# Reshaping an antibody Fv against a Spirosoma HEPN domain-containing protein

The target is a HEPN domain-containing protein from Spirosoma.

Target sequence: MSRTKDDLISYRVERAYGTLQTAKKLAESGDWNGVANRLYYACFYAVLALLAKNDMDTYTHKGVKSMLNQHFIKSGLVDVVWGKIYQKLFDNRNEADYEDFIDFDEEKIGAFVEDAENFIKLITSLAKQ

Starting Fv, numbered sequentially along each chain: VH: QVQLTESGPGLVAPSQSLSITCTVSGFSASDHLFHWVRQPPGKGLEWLVVIYPGGSKLYNSALKSRLSISKDNSKSQVFLKMNSLQTDDTAMYYCARNTPITYWGQGTTLTVSS VL: DIELTQSPATLSVTPGDSVSLSCRASQSVSKFLHWYQQKSHESPRLLIKYARYSESGIPSRFSGSGSGTDFTLSINSVETEDFGMYFCQQNIEIPLTFGGGTKLEIK

A model of the two together, with the target as the first chain:
Amino acid sequence: MSRTKDDLISYRVERAYGTLQTAKKLAESGDWNGVANRLYYACFYAVLALLAKNDMDTYTHKGVKSMLNQHFIKSGLVDVVWGKIYQKLFDNRNEADYEDFIDFDEEKIGAFVEDAENFIKLITSLAKQ
Amino acid sequence: QVQLTESGPGLVAPSQSLSITCTVSGFSASDHLFHWVRQPPGKGLEWLVVIYPGGSKLYNSALKSRLSISKDNSKSQVFLKMNSLQTDDTAMYYCARNTPITYWGQGTTLTVSS
Amino acid sequence: DIELTQSPATLSVTPGDSVSLSCRASQSVSKFLHWYQQKSHESPRLLIKYARYSESGIPSRFSGSGSGTDFTLSINSVETEDFGMYFCQQNIEIPLTFGGGTKLEIK
């Protein structure tokens, strides 16, 4: 394994956790649309680390979701619950960024903070193997 | 419909070798990982081995010297082989799929007795 | 190897009672702890995955909690179909290990 590949994996894992910390800070300040955005990107960076580990390359949001589903969830290596969580985060980010008059709140988004953290722990553990 | 079905010899003498076959249907065996898990009568579950879609394998280290796993994708079959059988290898043997395991076969009983 | 210690070994209850089953790991397994039900003469059935997520088709009376070393499976208002064995299982590291089980039986 190239040291450049390992550096890329480590960088993406660090971005995932750093982005998660930003989401937690936004939750403390009550910016729930911001939380929805940051939770998705935190998980997105975790999946990018896993893809790098497996020599897979894509740069679209739909492409990353497709590769997670086709290569990890379909095989049973990653449980379907994580695919469902990723899809919900994907959808919430789209609504937060692009839907007029959508205001998220703690009831809608708060439970996803723990879900995203658990997702990141699982996916980054697979990326470091 | 996802289905896993184990078959084996039932009764085997000590010191002999075992081969158990898991036949799968409703999905492509080449695309999935598989486990073998055993359960001695009236006791808990013991994980034995996993084979990944790419062919890599991880064994329970306590049993590694006696176990092998293989897969024949064209026949939709997964095989467990076990050497140097002892009476405490008597158990129900399960073929299983996914992590965490979400699909279990019905199991096949192995009795090791003289 | 990570040992999982389940307690109690046996719970005798009346249908309608609520119960909690304990699983303790010898070292942290984070959230990588799963719960299975096994009825007499049946294969195990996944109930709860990653400490708290319900498997599809599992009744809402089953729930899980915990992280690290201490985990709980809760059954609210036990039904007659719930009697059997319950196992916890970790997959943070190999070998994958199961607890010794808790038998849930009618009082």

All structures and binding changes here are computed predictions, not laboratory measurements.

## Design 1: heavy L33V

If heavy L33V is made, binding will probably improve. In CDR-H1, Leu33 has no lasting contact with the target, whereas Val33 rests against target Leu77 and forms a backbone-to-backbone hydrogen bond with target Ser75. The pose shifts, bringing heavy Tyr52 onto target Leu77 and light Phe32 onto target Lys121. A beta-branched side chain may seat the backbone better against the target's loop. This becomes the working design.

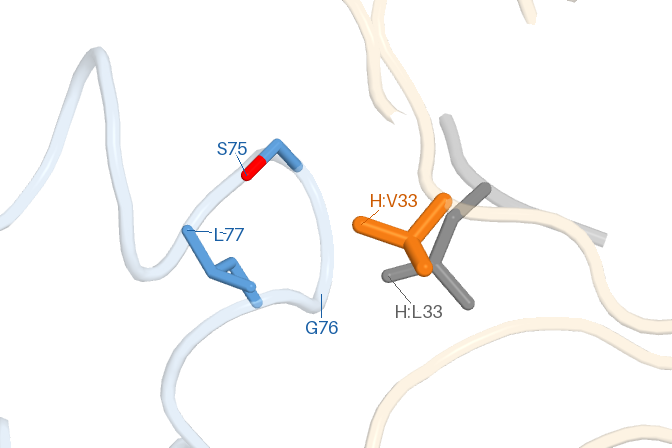
Heavy L33V beside target Ser75, Gly76 and Leu77, with the old side chain gray, the new one orange and the target's residues blue. Only one of the repeated predictions is pictured each time, with dashes for its possible hydrogen bonds; the text follows the consensus of the predictions, so the two can differ.

## Design 2: light K31S

Given light K31S, the model expects greatly improved binding. Lys31 in CDR-H1's light-chain counterpart, CDR-L1, forms a salt bridge with target Glu114 and leans on target Asn118, while Ser31 only grazes Asn118. Lost contacts do not explain the gain, though a small residue may fit more easily beside this helix. The substitution is kept.

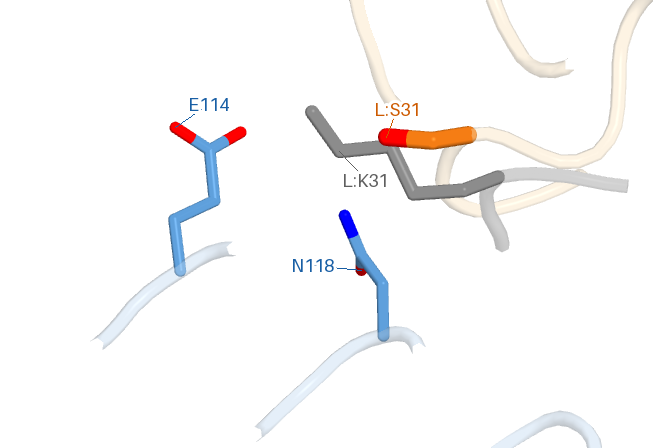
Light K31S with target Glu114 and Asn118.

## Design 3: light K49E

Once light K49E is made, the predicted interaction is severely undermined. Lys49, a framework residue, lies against target Asp79 and Val81 and forms a salt bridge with Asp79. With glutamate, no reliable pose emerges, plausibly because the acids repel each other. Lys49 stays.

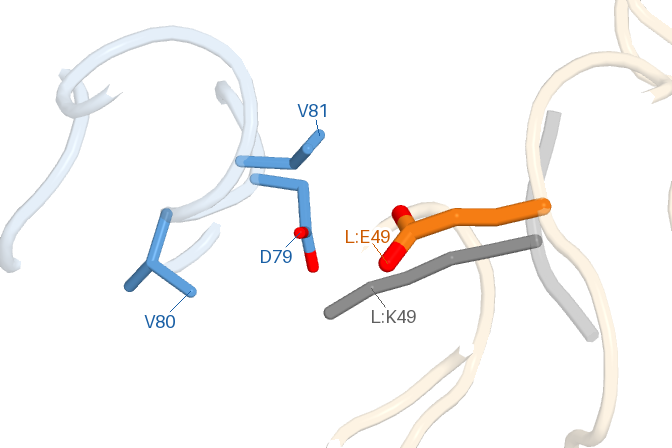
Light K49E with target Asp79, Val80 and Val81.

## Design 4: heavy Y52L

The heavy Y52L variant is predicted to bind less strongly than the working design. Tyr52 in CDR-H2 presses against target Leu77, which Leu52 hardly reaches. Heavy Pro53 gains contact with target Ser75, but this apparently cannot replace the aromatic ring's reach. Tyr52 is retained.

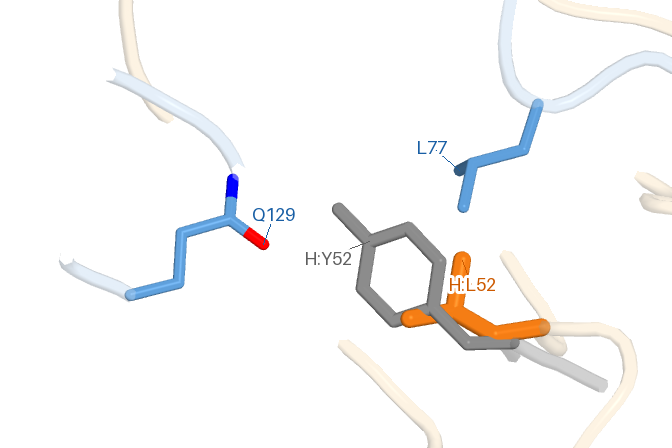
Heavy Y52L with target Leu77 and Gln129.

## Design 5: heavy P100K + light F32T

If heavy P100K + light F32T is introduced, binding will probably be badly compromised. In CDR-H3, Lys100 keeps proline's contact with target Asp79 and adds a salt bridge. In CDR-L1, Thr32 loses phenylalanine's packing against target Lys121 and Leu122. Heavy Thr99 and light Tyr50 gain contacts, but heavy Val33 loses its hydrogen bond to target Ser75. The missing ring or the lost rigidity of proline could be responsible, and neither substitution is kept.

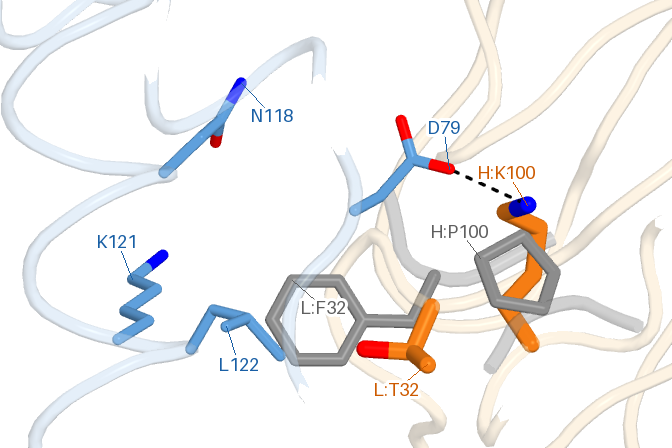
Heavy P100K + light F32T with target Asp79, Asn118, Lys121 and Leu122.

## Design 6: light S30Y

Given light S30Y, expected binding is essentially unaltered. Ser30 in CDR-L1 only brushes target Lys121, while Tyr30 lies against it. Extra packing on a flexible lysine seems worth little here, and the working design is unchanged.

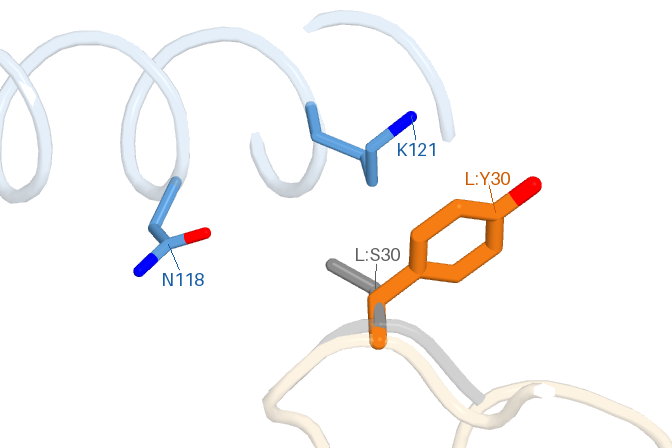
Light S30Y with target Asn118 and Lys121.

## Design 7: heavy V33I

Once heavy V33I is made, the modelled interaction stays about as strong. Isoleucine preserves valine's backbone hydrogen bond to target Ser75 and its packing against target Leu77, and also meets target Gly76. Both residues are beta-branched, unlike the original leucine, suggesting that shape matters more than size. Val33 remains.

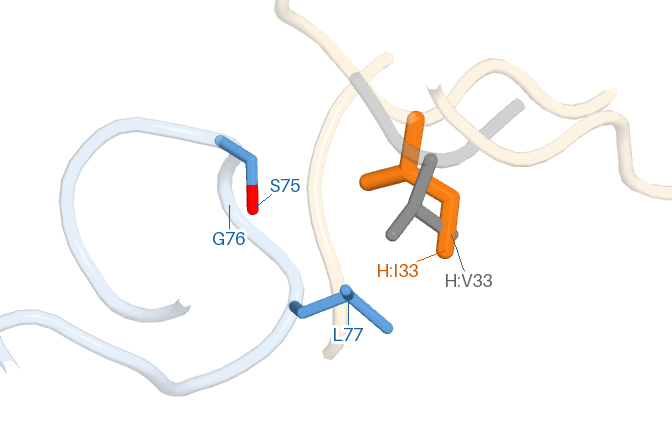
Heavy V33I with target Ser75, Gly76 and Leu77.

## Design 8: heavy T99N + light Y53G

The heavy T99N + light Y53G variant is computed to bind far less strongly than the working design. Asn99 in CDR-H3 keeps threonine's backbone hydrogen bond to target Gly76. In CDR-L2, Tyr53 covers target Val81, Trp82 and Ile85 and hydrogen-bonds to target Asp115, all of which glycine gives up. The pose moves, separating heavy Val33 from target Leu77 and light Arg52 from target Asp115. Uncovering the hydrophobic patch is the likelier cause, although neither substitution is tested alone. Both are discarded.

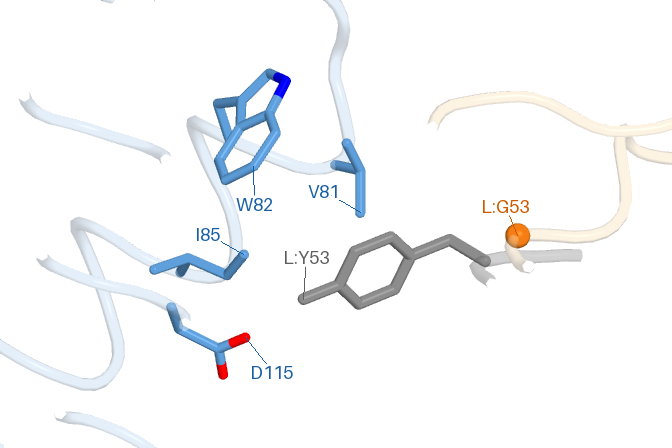
Light Y53G with target Val81, Trp82, Ile85 and Asp115.

## Design 9: light R52M

If light R52M is made, binding will probably weaken. Arg52 in CDR-L2 forms salt bridges with target Glu114 and Asp115, whereas Met52 simply rests on Glu114. This acidic stretch of helix appears to favor a positive charge at this position, so Arg52 stays.

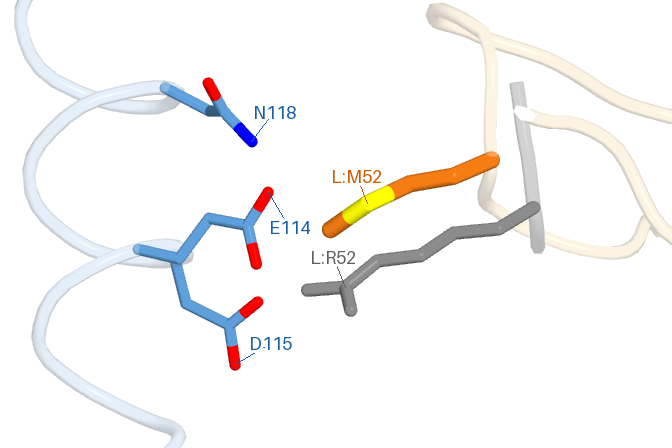
Light R52M with target Glu114, Asp115 and Asn118.

## Design 10: light K49I

Given light K49I, the model expects diminished binding. Isoleucine still contacts target Asp79 and Val81, but the salt bridge disappears and heavy Pro100 loses touch with Asp79. Read alongside K49E, this suggests that removing the positive charge is costly and reversing it costlier still. Lys49 is retained.

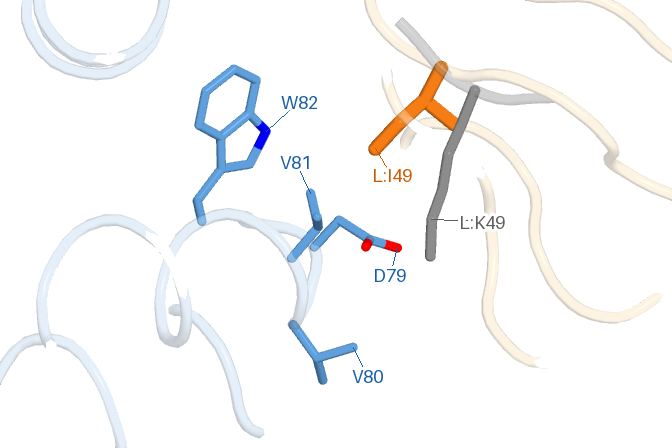
Light K49I with target Asp79, Val80, Val81 and Trp82.

## Design 11: heavy T99S + light S30N

Once heavy T99S + light S30N is introduced, the predicted interaction is strengthened. Heavy Ser99 keeps the backbone hydrogen bond to target Gly76. Light Asn30 grazes target Lys121, as serine does, and also target Asn118. The clearer changes are nearby: light Ser31 now hydrogen-bonds to that asparagine, light Phe32 settles against it, and light Tyr50 meets target Val81. The benefit may therefore be indirect, and cannot be assigned to either substitution. Both enter the working design.

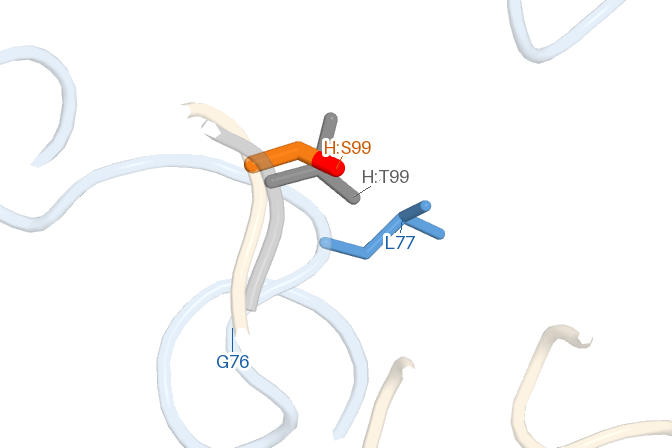
Heavy T99S with target Gly76 and Leu77.

## Design 12: heavy G54N

The heavy G54N variant is predicted to bind about as strongly as the working design. Gly54 in CDR-H2 makes no persistent contact, and its replacement only skims the target's own Asn54, probably too lightly to matter. Glycine stays.

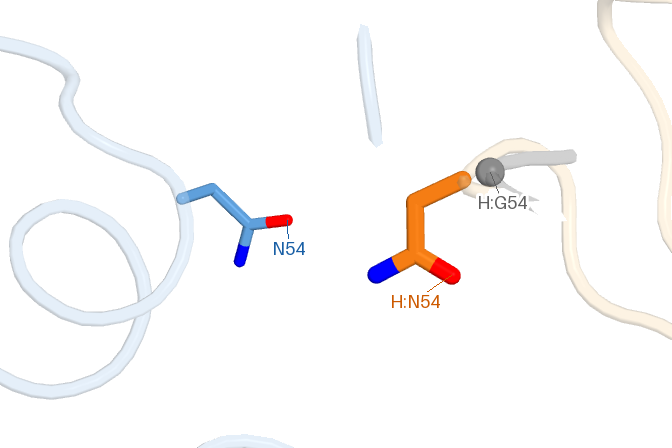
Heavy G54N with target Asn54.

## Design 13: heavy H32Y

If heavy H32Y is made, binding will probably be little changed. His32 in CDR-H1 sits against target Ser75 and hydrogen-bonds to the backbone of target Lys74. Tyrosine keeps only the packing, so that hydrogen bond may be dispensable. The substitution is not adopted.

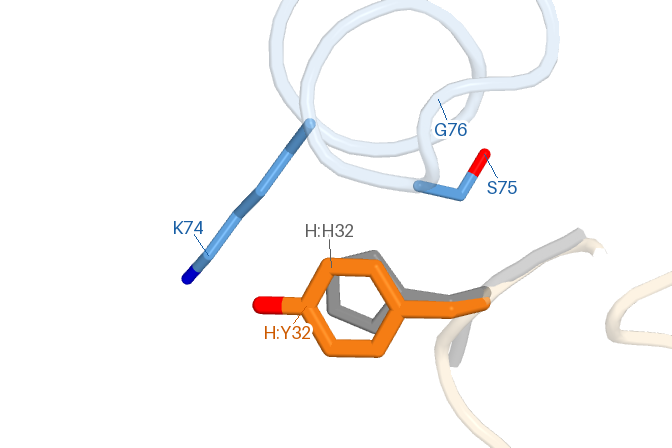
Heavy H32Y with target Lys74, Ser75 and Gly76.

## Design 14: light I92D

Given light I92D, the model expects weaker binding. Ile92 in CDR-L3 lies against target Lys121. Aspartate could in principle pair with that lysine, yet it makes no stable contact, and light Phe32 loses its hold on target Asn118. Nonpolar packing seems more useful here than an opposite charge, and Ile92 remains.

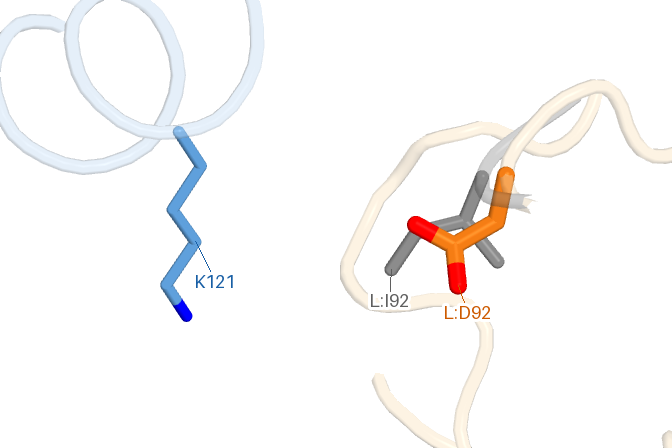
Light I92D with target Lys121.

## Design 15: light S31H + light F32R

Once light S31H + light F32R is introduced, the computed interaction is weakened. Light Ser31 hydrogen-bonds to target Glu114 and Asn118; histidine instead leans on target Trp82 and Asn118 and bonds to the latter's backbone. Light Arg32 keeps contact with target Leu122 and hydrogen-bonds to target Ser125, but drops phenylalanine's packing against target Asn118 and Lys121. Light Ile92 also leaves that lysine. Either added bulk or lost aromatic packing could explain the result, and the pair is set aside.

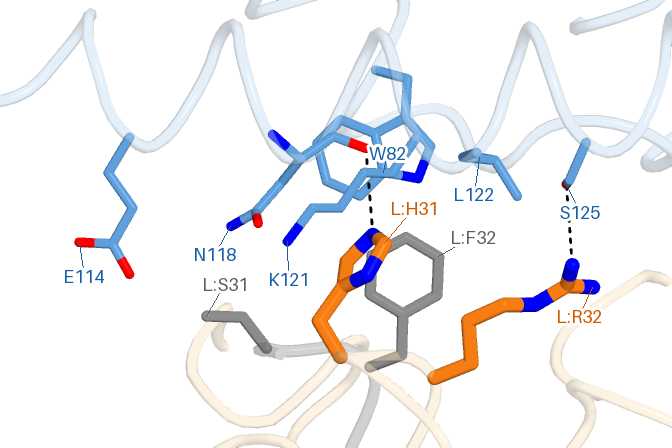
Light S31H + light F32R with target Trp82, Glu114, Asn118, Lys121, Leu122 and Ser125.

## What the target wants from a binder

Design 11 is the best overall, carrying heavy L33V + heavy T99S + light S30N + light K31S. It is predicted to bind far better than the starting Fv, and its interface is modelled with confidence.

Final sequence: VH: QVQLTESGPGLVAPSQSLSITCTVSGFSASDHVFHWVRQPPGKGLEWLVVIYPGGSKLYNSALKSRLSISKDNSKSQVFLKMNSLQTDDTAMYYCARNSPITYWGQGTTLTVSS VL: DIELTQSPATLSVTPGDSVSLSCRASQSVNSFLHWYQQKSHESPRLLIKYARYSESGIPSRFSGSGSGTDFTLSINSVETEDFGMYFCQQNIEIPLTFGGGTKLEIK

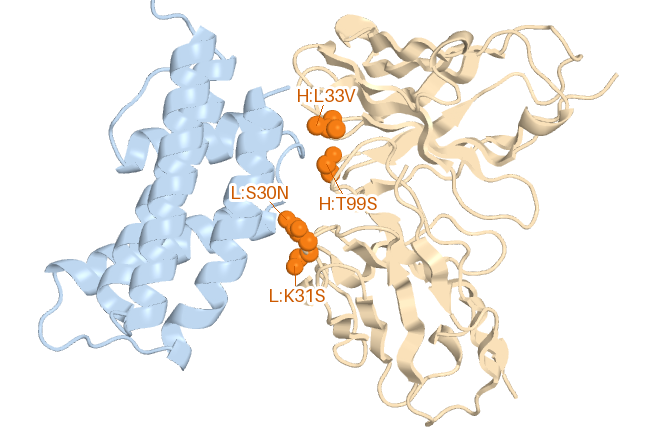
The final complex, with the target pale blue, the binder pale orange and side chains that differ from the start as orange spheres.

Along the target loop from Lys74 to Leu77, the predictions favor backbone hydrogen bonds from heavy positions 33 and 99, with valine or isoleucine at heavy 33 and an aromatic ring at heavy 52. Facing the target's acids, they favor positive charges: light Lys49 for Asp79 and light Arg52 for Asp115.

Against the target's helices, they favor a small residue at light 31 and a nonpolar one at light 92. Aromatic rings at light 32 and 53 also appear valuable, as does heavy Ser99 with light Asn30, though this evidence comes only from paired substitutions.

The predictions argue against acids at light 49 or 92, neutral replacements at light 49 or 52, lysine at light 31, and stripping aromatic rings from the interface.